Researcher: The target is the bacterial nucleoid-associated protein B7Z02_07070: MLKGLGGLGGLGDMSKMMKAAQEMQTRMAALTEEMDRITVTGESGAGLVKAVCTAKGELKSLDIDPSIFQPSEKEVVEDLILAAIKDAQKRAQDRTRQEQQKMMQEMGLPADMKLPF

The starting nanobody, numbered sequentially, is: QVQLVETGGGLVQPGGSLRLSCTASGFTSRFLVSRWVRQAPGKGLEWLSGIIYYNGKTTYADSVKGRFTISRDNAKNTLYLQMNSLQPDDTAVYFCAAGDYKNYFPELGSVSADYWGQGTQVTVSS

The predicted pose of the binder on its target:
Amino acid sequence: MLKGLGGLGGLGDMSKMMKAAQEMQTRMAALTEEMDRITVTGESGAGLVKAVCTAKGELKSLDIDPSIFQPSEKEVVEDLILAAIKDAQKRAQDRTRQEQQKMMQEMGLPADMKLPF
Amino acid sequence: QVQLVETGGGLVQPGGSLRLSCTASGFTSRFLVSRWVRQAPGKGLEWLSGIIYYNGKTTYADSVKGRFTISRDNAKNTLYLQMNSLQPDDTAVYFCAAGDYKNYFPELGSVSADYWGQGTQVTVSS
Repeated sequence: MLKGLGGLGGLGDMSKMMKAAQEMQTRMAALTEEMDRITVTGESGAGLVKAVCTAKGELKSLDIDPSIFQPSEKEVVEDLILAAIKDAQKRAQDRTRQEQQKMMQEMGLPADMKLPF
Repeated sequence: QVQLVETGGGLVQPGGSLRLSCTASGFTSRFLVSRWVRQAPGKGLEWLSGIIYYNGKTTYADSVKGRFTISRDNAKNTLYLQMNSLQPDDTAVYFCAAGDYKNYFPELGSVSADYWGQGTQVTVSS
């Protein structure tokens, strides 16, 4: 984070670094808020179950094909629901990572820098 | 243990018809998607058709649409491929393949599968 601290030439350099840190904090807060609005859809069973969640992973809805609602198929239904939710959560993680990389490119930062969230 | 066995292959004249069967044994109520795939001499695998077990949705490759029909008899644990208007370029080894419901399968049109049969030869020749 403070990678330039040891090489600072004076108060002017410290002020520029503090402004950059403040802009990063502002952009990270905006990104976090945006991820509450972004949704992704996970699927299982070739579309028999679909799950929607936010980029943060908050589950919003399930859509289940009625064809799997058979009394003897309890395990199948449960497994397909879990699989769709897990797929949605993975897509949410991928989307979050994609948005973080986009923000870092816009700020001129290394794409592989880990963010605190 | 799951096994898939294809039957019904053979020699047929151009314009003829064949019906392939694929009988499954073992724990087959967990099959989500069943598929027919073929491999012509010197070529890779070609997906032909798929069917979803629970809702019966079918899909076909453009190369066989209108000529081939996939169907399933759940009581017999048997998958069928009715092939009409066969031509010499339909000559291939035909495989049935199935995917377990526990594996994520977002598409019917894939050559990926958890279980494969041994294949049956179909030859279309004068």

Modeller: Nothing here is measured; the structures and all effects on binding are computed predictions.

Researcher: The first mutant has serine in place of both Leu32 in CDR1 and Asn55 in CDR2. What happens?

Modeller: Leu32 rests on the target's Gly45, and Asn55 hydrogen-bonds to its Asp65. The mutant underperforms in silico, so the starting design remains the parent sequence. No reliable pose emerges; serine may be too short to maintain these contacts.

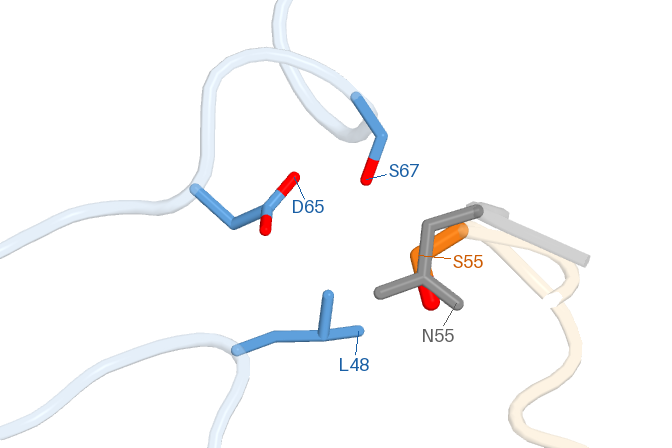
Serine in place of Asn55, with the old side chain gray, the new one orange, and target Leu48, Asp65 and Ser67 blue. Each close-up shows one of several predicted models, with close polar atoms joined by dashes; the description keeps to bonds found in a majority of the models.

Researcher: What about methionine in place of Asn55, with isoleucine in place of Tyr101 in CDR3?

Modeller: Asn55 bonds to target Asp65, while Tyr101 lies against the target's helical Val76 and Asp79. This pair underperforms in silico and is dropped. Its placement is uncertain, but losing a polar partner, a broad ring or both could explain the result.

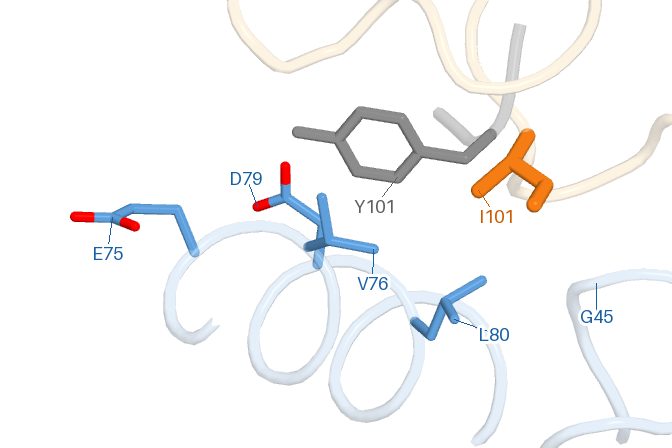
Isoleucine in place of Tyr101, near target Val76 and Asp79.

Researcher: And serine in place of Pro106 in CDR3?

Modeller: Pro106 only grazes target Ala46. In silico, the mutant far outperforms the parent sequence and replaces it. Serine also just brushes Ala46, but the binder's Tyr104 gains a backbone-to-backbone hydrogen bond with target Gly45 and contact with Leu80, while its Phe105 reaches target Ser44. Removing proline's backbone constraint probably lets these neighbours settle.

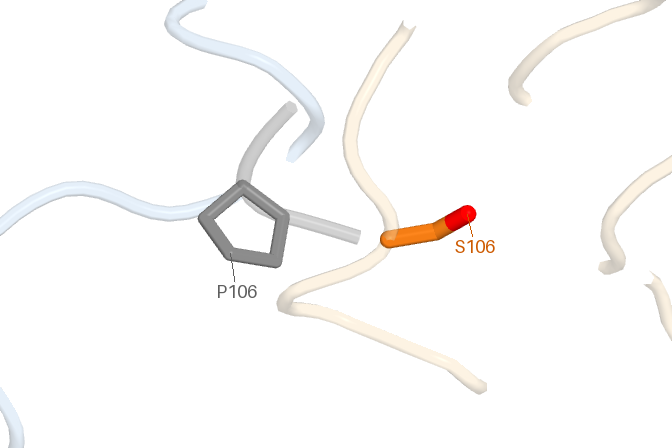
Serine in place of Pro106, with the old binder overlaid on the new pose.

Researcher: With Ser106 kept, what does phenylalanine in place of Leu108 do?

Modeller: This CDR3 leucine has no lasting target contact. The substitution underperforms in silico. The ring reaches target Ala46, an added contact that does not explain the decline.

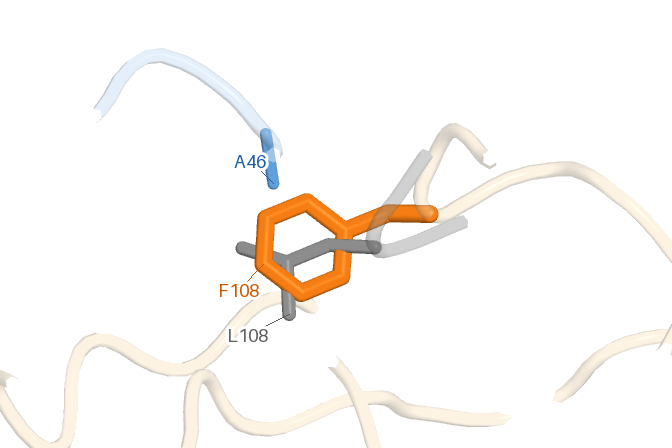
Phenylalanine in place of Leu108, beside target Ala46.

Researcher: How about leucine in place of Lys102 and tryptophan in place of Tyr104, both in CDR3?

Modeller: Lys102 forms salt bridges with target Glu75 and Asp79. Tyr104 bonds to the target's Gly45 backbone and covers its Asp79, Leu80 and Ala83. The mutant underperforms by a wide margin in silico, with no dependable pose. Lost charge pairing, an oversized ring or both may be responsible.

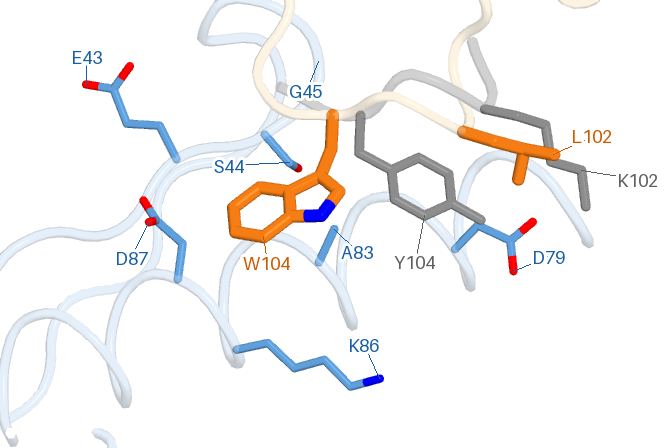
Tryptophan in place of Tyr104 and leucine in place of Lys102, near target Gly45, Asp79 and Ala83.

Researcher: What of histidine in place of Asn55, with phenylalanine in place of Tyr104?

Modeller: Asn55 touches and bonds to target Asp65; Tyr104 spans the target's Gly45 and nearby helix. Together the substitutions underperform in silico. Phe104 preserves tyrosine's contacts, whereas His55 trades Asp65 for target Ser67. That suggests the lost hydrogen bond matters, though neither change is isolated.

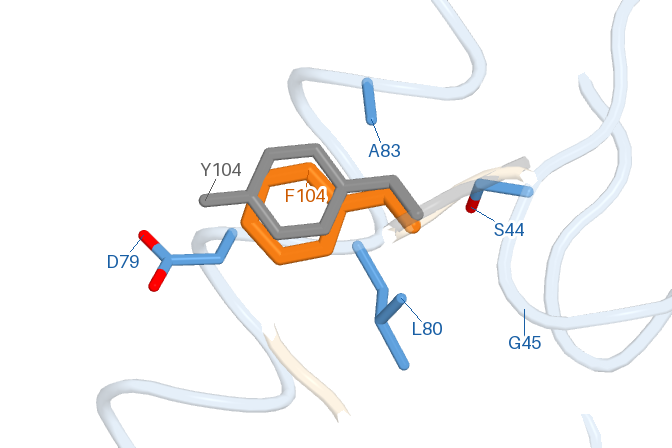
Phenylalanine in place of Tyr104, with target Gly45, Asp79, Leu80 and Ala83.

Researcher: And tyrosine in place of Phe105 in CDR3?

Modeller: Phe105 contacts the target's Glu43 and Ser44 on a strand, and Ala83 and Asp87 on a helix. In silico, this mutant underperforms. Tyr105 holds no stable contact, and neighbouring Tyr104 loses target Gly45 and Leu80. In this sequence, the loop seems to accommodate the hydroxyl poorly.

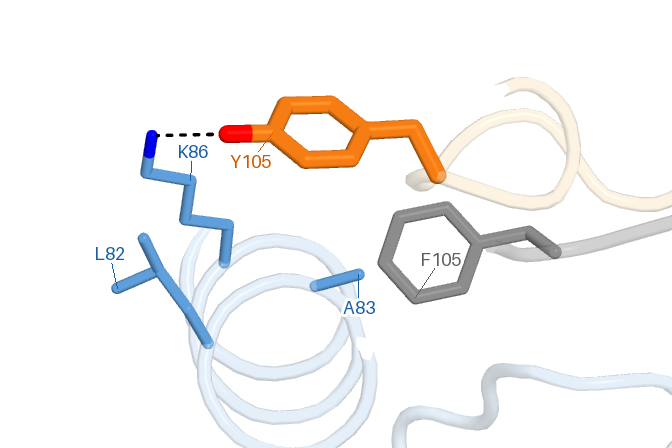
Tyrosine in place of Phe105, near target Leu82, Ala83 and Lys86, with the old binder overlaid on the new pose.

Researcher: What follows from valine in place of both Ile52 and Asn55 in CDR2?

Modeller: Ile52 sits against target Ala46 and Leu48, and Asn55 bonds to target Asp65. The pair underperforms heavily in silico and cannot be placed with confidence. Valine shortens one hydrophobic side chain and removes the other position's amide, plausibly loosening CDR2.

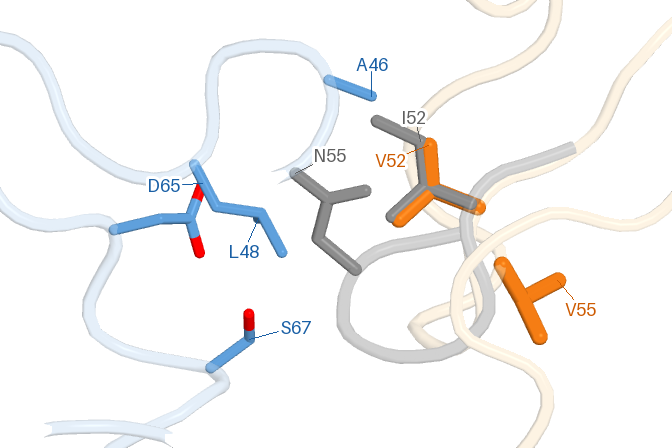
Valine in place of Ile52 and Asn55, overlaid on the parent's pose near target Ala46, Leu48 and Asp65.

Researcher: And serine in place of Tyr54, with isoleucine in place of Tyr101?

Modeller: Tyr54, in CDR2, nestles among target Leu48, Ile68, Glu73 and Val76, hydrogen-bonding to Glu73. Tyr101 covers target Val76 and Asp79, bonding to the latter. This mutant greatly underperforms in silico. Its pose is unresolved, perhaps because neither replacement offers a broad ring with a far-reaching hydroxyl.

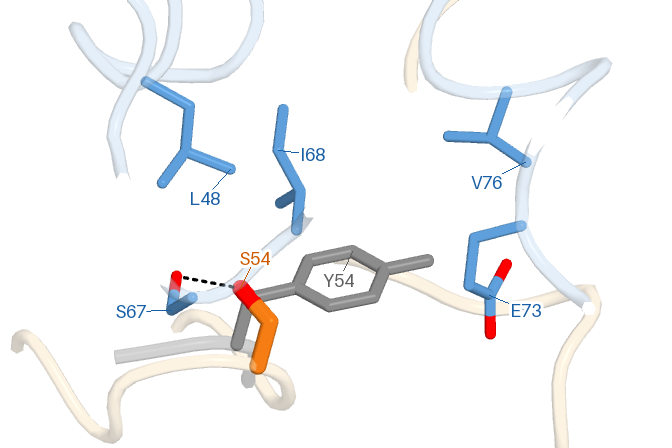
Serine in place of Tyr54, near target Leu48, Ile68, Glu73 and Val76.

Researcher: How does isoleucine in place of Val33 in CDR1 fare?

Modeller: Val33 scarcely reaches target Ala46. Isoleucine underperforms in silico. It does meet Ala46, but the binder's Tyr104 loses target Gly45 and Leu80, and its Phe105 loses target Asp87. The extra bulk may displace this version of CDR3.

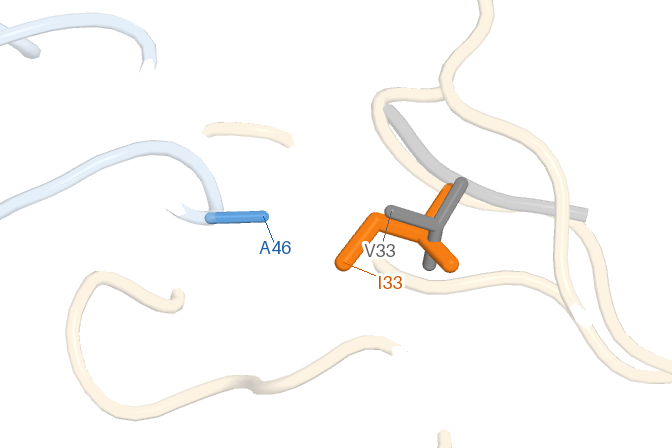
Isoleucine in place of Val33, beside target Ala46.

Researcher: What about serine in place of Glu107 in CDR3?

Modeller: Glu107 makes no persistent target contact. The mutant roughly matches the parent sequence in silico and is not kept. Serine finds no partner either, which probably explains the indifference.

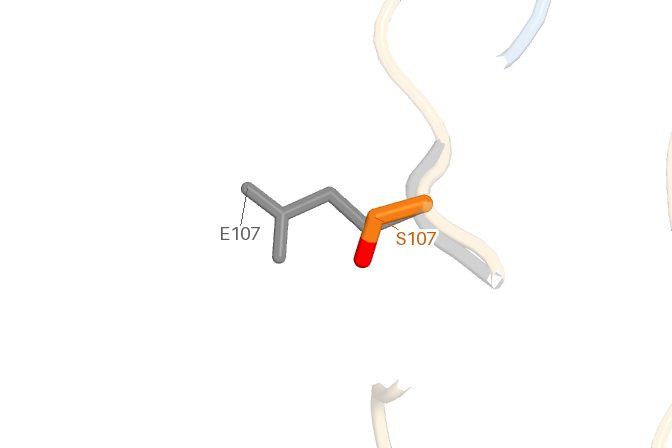
Serine in place of Glu107, with no target residue close enough to show.

Researcher: And asparagine in place of Leu32, with arginine in place of Asn55?

Modeller: The old residues meet target Gly45 and Asp65, respectively. In silico, the combination underperforms severely, and no trustworthy pose results. Arginine may be too long despite its complementary charge, or the leucine's hydrophobic contact may be missed.

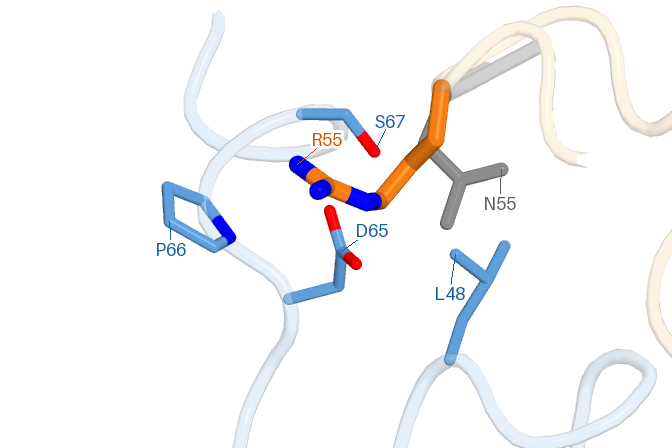
Arginine in place of Asn55, overlaid on the parent's pose near target Leu48, Asp65 and Ser67.

Researcher: What happens with leucine in place of Ile52 and phenylalanine in place of Tyr54?

Modeller: Ile52 touches target Ala46 and Leu48; Tyr54 shares Leu48 and bonds to target Glu73. The mutant underperforms in silico. Leu52 loses Ala46, Phe54 keeps its packing without the hydrogen bond, and binder Tyr104 slips off target Asp79. Both branching and the hydroxyl could matter.

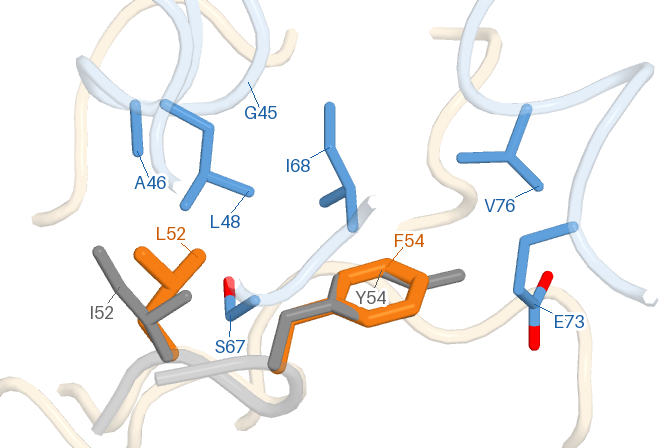
Phenylalanine in place of Tyr54 and leucine in place of Ile52, near target Ala46, Leu48 and Glu73.

Researcher: And tyrosine in place of Leu108?

Modeller: Leu108 has no regular partner on the target. Tyrosine underperforms in silico. Like phenylalanine, it reaches target Ala46, and here binder Tyr104 also loses target Leu80. An aromatic ring at this position may crowd the loop.

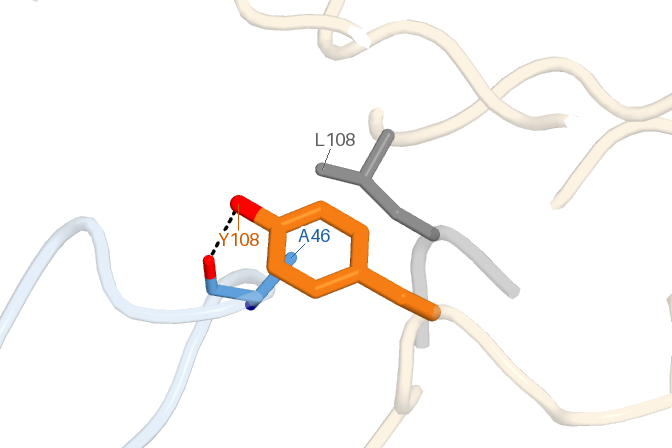
Tyrosine in place of Leu108, beside target Ala46.

Researcher: How about glycine in place of Val33 and valine in place of Ile52?

Modeller: Val33 skims target Ala46, which Ile52 contacts along with Leu48. These substitutions underperform in silico. Both positions lose Ala46, which binder Leu108 now touches, and binder Tyr104 leaves target Asp79, Leu80 and Ala83. Smaller side chains may open a gap that shifts CDR3.

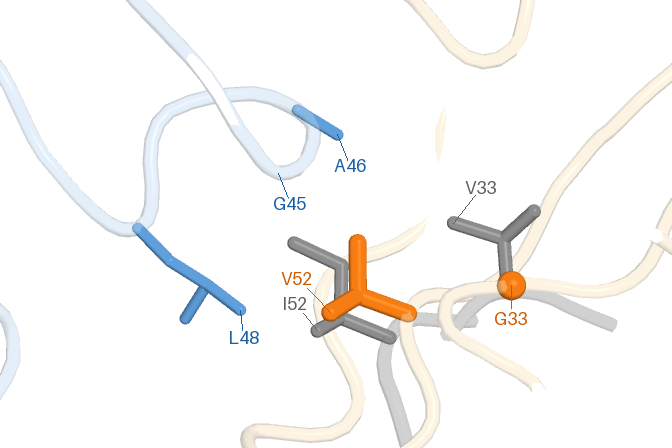
Valine in place of Ile52 and glycine in place of Val33, near target Gly45, Ala46 and Leu48.

Researcher: What about threonine in place of Gly99 in CDR3, with tyrosine in place of Phe105?

Modeller: Gly99 has no consistent target contact, while Phe105 bridges the target's strand and helix. The mutant outperforms in silico and becomes the parent sequence. Tyr105 contacts target Ser44, Ala83 and Asp87, hydrogen-bonding to Ala83's backbone, and binder Arg30 gains a salt bridge to target Glu75. Thr99 does not engage the target, but since Tyr105 alone underperforms, threonine may shape the loop to suit it.

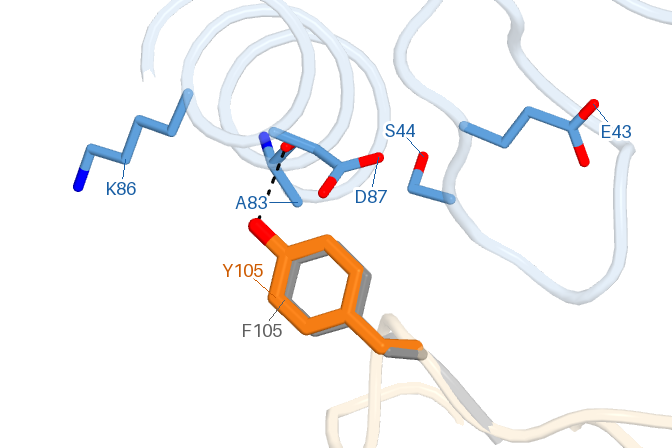
Tyrosine in place of Phe105, near target Ser44, Ala83 and Asp87.

Researcher: What comes of leucine in place of Tyr54 and phenylalanine in place of Asn55?

Modeller: Both old residues touch target Leu48. Tyr54 also meets target Ile68 and Val76 and hydrogen-bonds to Glu73, while Asn55 bonds to target Asp65. The mutant underperforms sharply in silico and has no convincing pose. Neither new side chain can donate a hydrogen bond to those acidic residues, which may explain the drop.

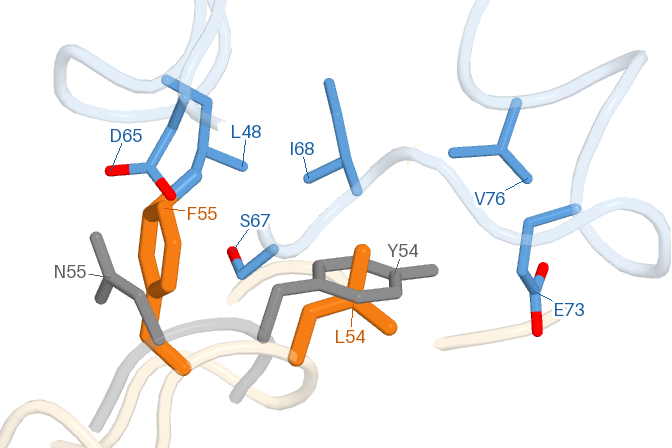
Phenylalanine in place of Asn55 and leucine in place of Tyr54, near target Leu48, Asp65 and Glu73.

Researcher: And isoleucine in place of Val33, with glycine in place of Asp100 in CDR3?

Modeller: Val33 still only brushes target Ala46, and Asp100 has no stable target partner. In silico, this pair outperforms the parent sequence and is kept. Ile33 presses against Ala46, while Gly100 adds no lasting contact. Glycine might help CDR3 accommodate isoleucine, but the binder's Thr99 and Tyr105 are also new since the earlier Ile33 mutant, so the credit is unclear.

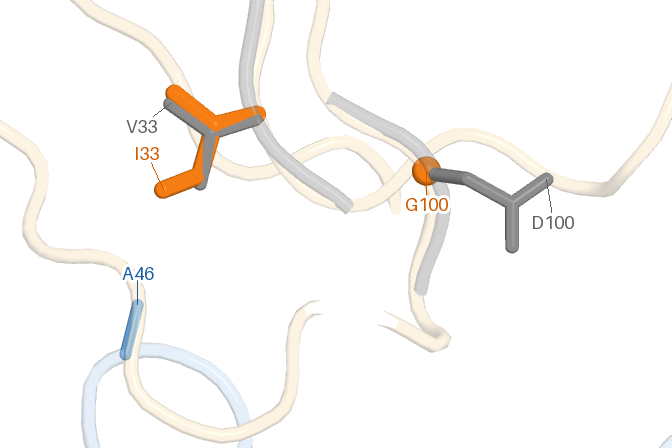
Isoleucine in place of Val33 and glycine in place of Asp100, with target Ala46.

Researcher: Which design is best overall?

Modeller: That last mutant, carrying Ile33, Thr99, Gly100, Tyr105 and Ser106. It far outperforms the start in silico, with moderate confidence in its predicted interface. Its sequence is: QVQLVETGGGLVQPGGSLRLSCTASGFTSRFLISRWVRQAPGKGLEWLSGIIYYNGKTTYADSVKGRFTISRDNAKNTLYLQMNSLQPDDTAVYFCAATGYKNYYSELGSVSADYWGQGTQVTVSS

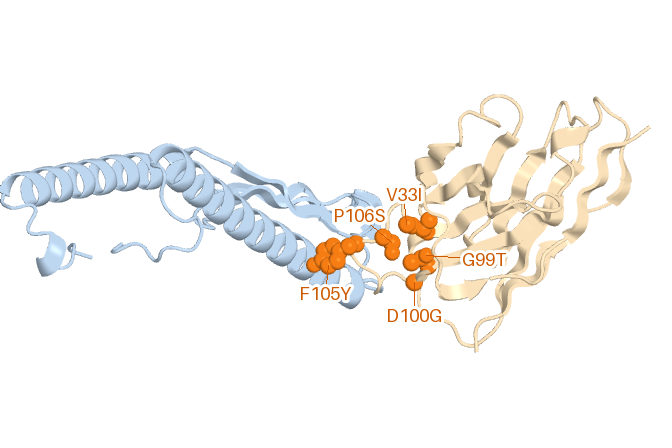
The final complex, with the target pale blue, the binder pale orange and side chains that differ from the start as orange spheres.

Researcher: What does this target want from a binder?

Modeller: The predictions favor aliphatic side chains at binder positions 32, 33 and 52, against the target's Gly45, Ala46 and Leu48. Its acidic residues suit hydrogen-bond donors and positive charges: binder Tyr54 and Arg30 meet target Glu73, Asn55 meets Asp65, Tyr101 meets Asp79, and Lys102 meets Glu75. Binder rings at 104 and 105 cover the target helix around Ala83, with Tyr104's backbone bonded to target Gly45.

Loop shape appears to matter too, since the binder's Tyr105 and Ile33 are favored only alongside other CDR3 substitutions. The predictions disfavor proline at 106, aromatics at 108, shrinking Ile52, and replacing Tyr54 or Asn55, though the evidence for those last three positions comes only from paired substitutions.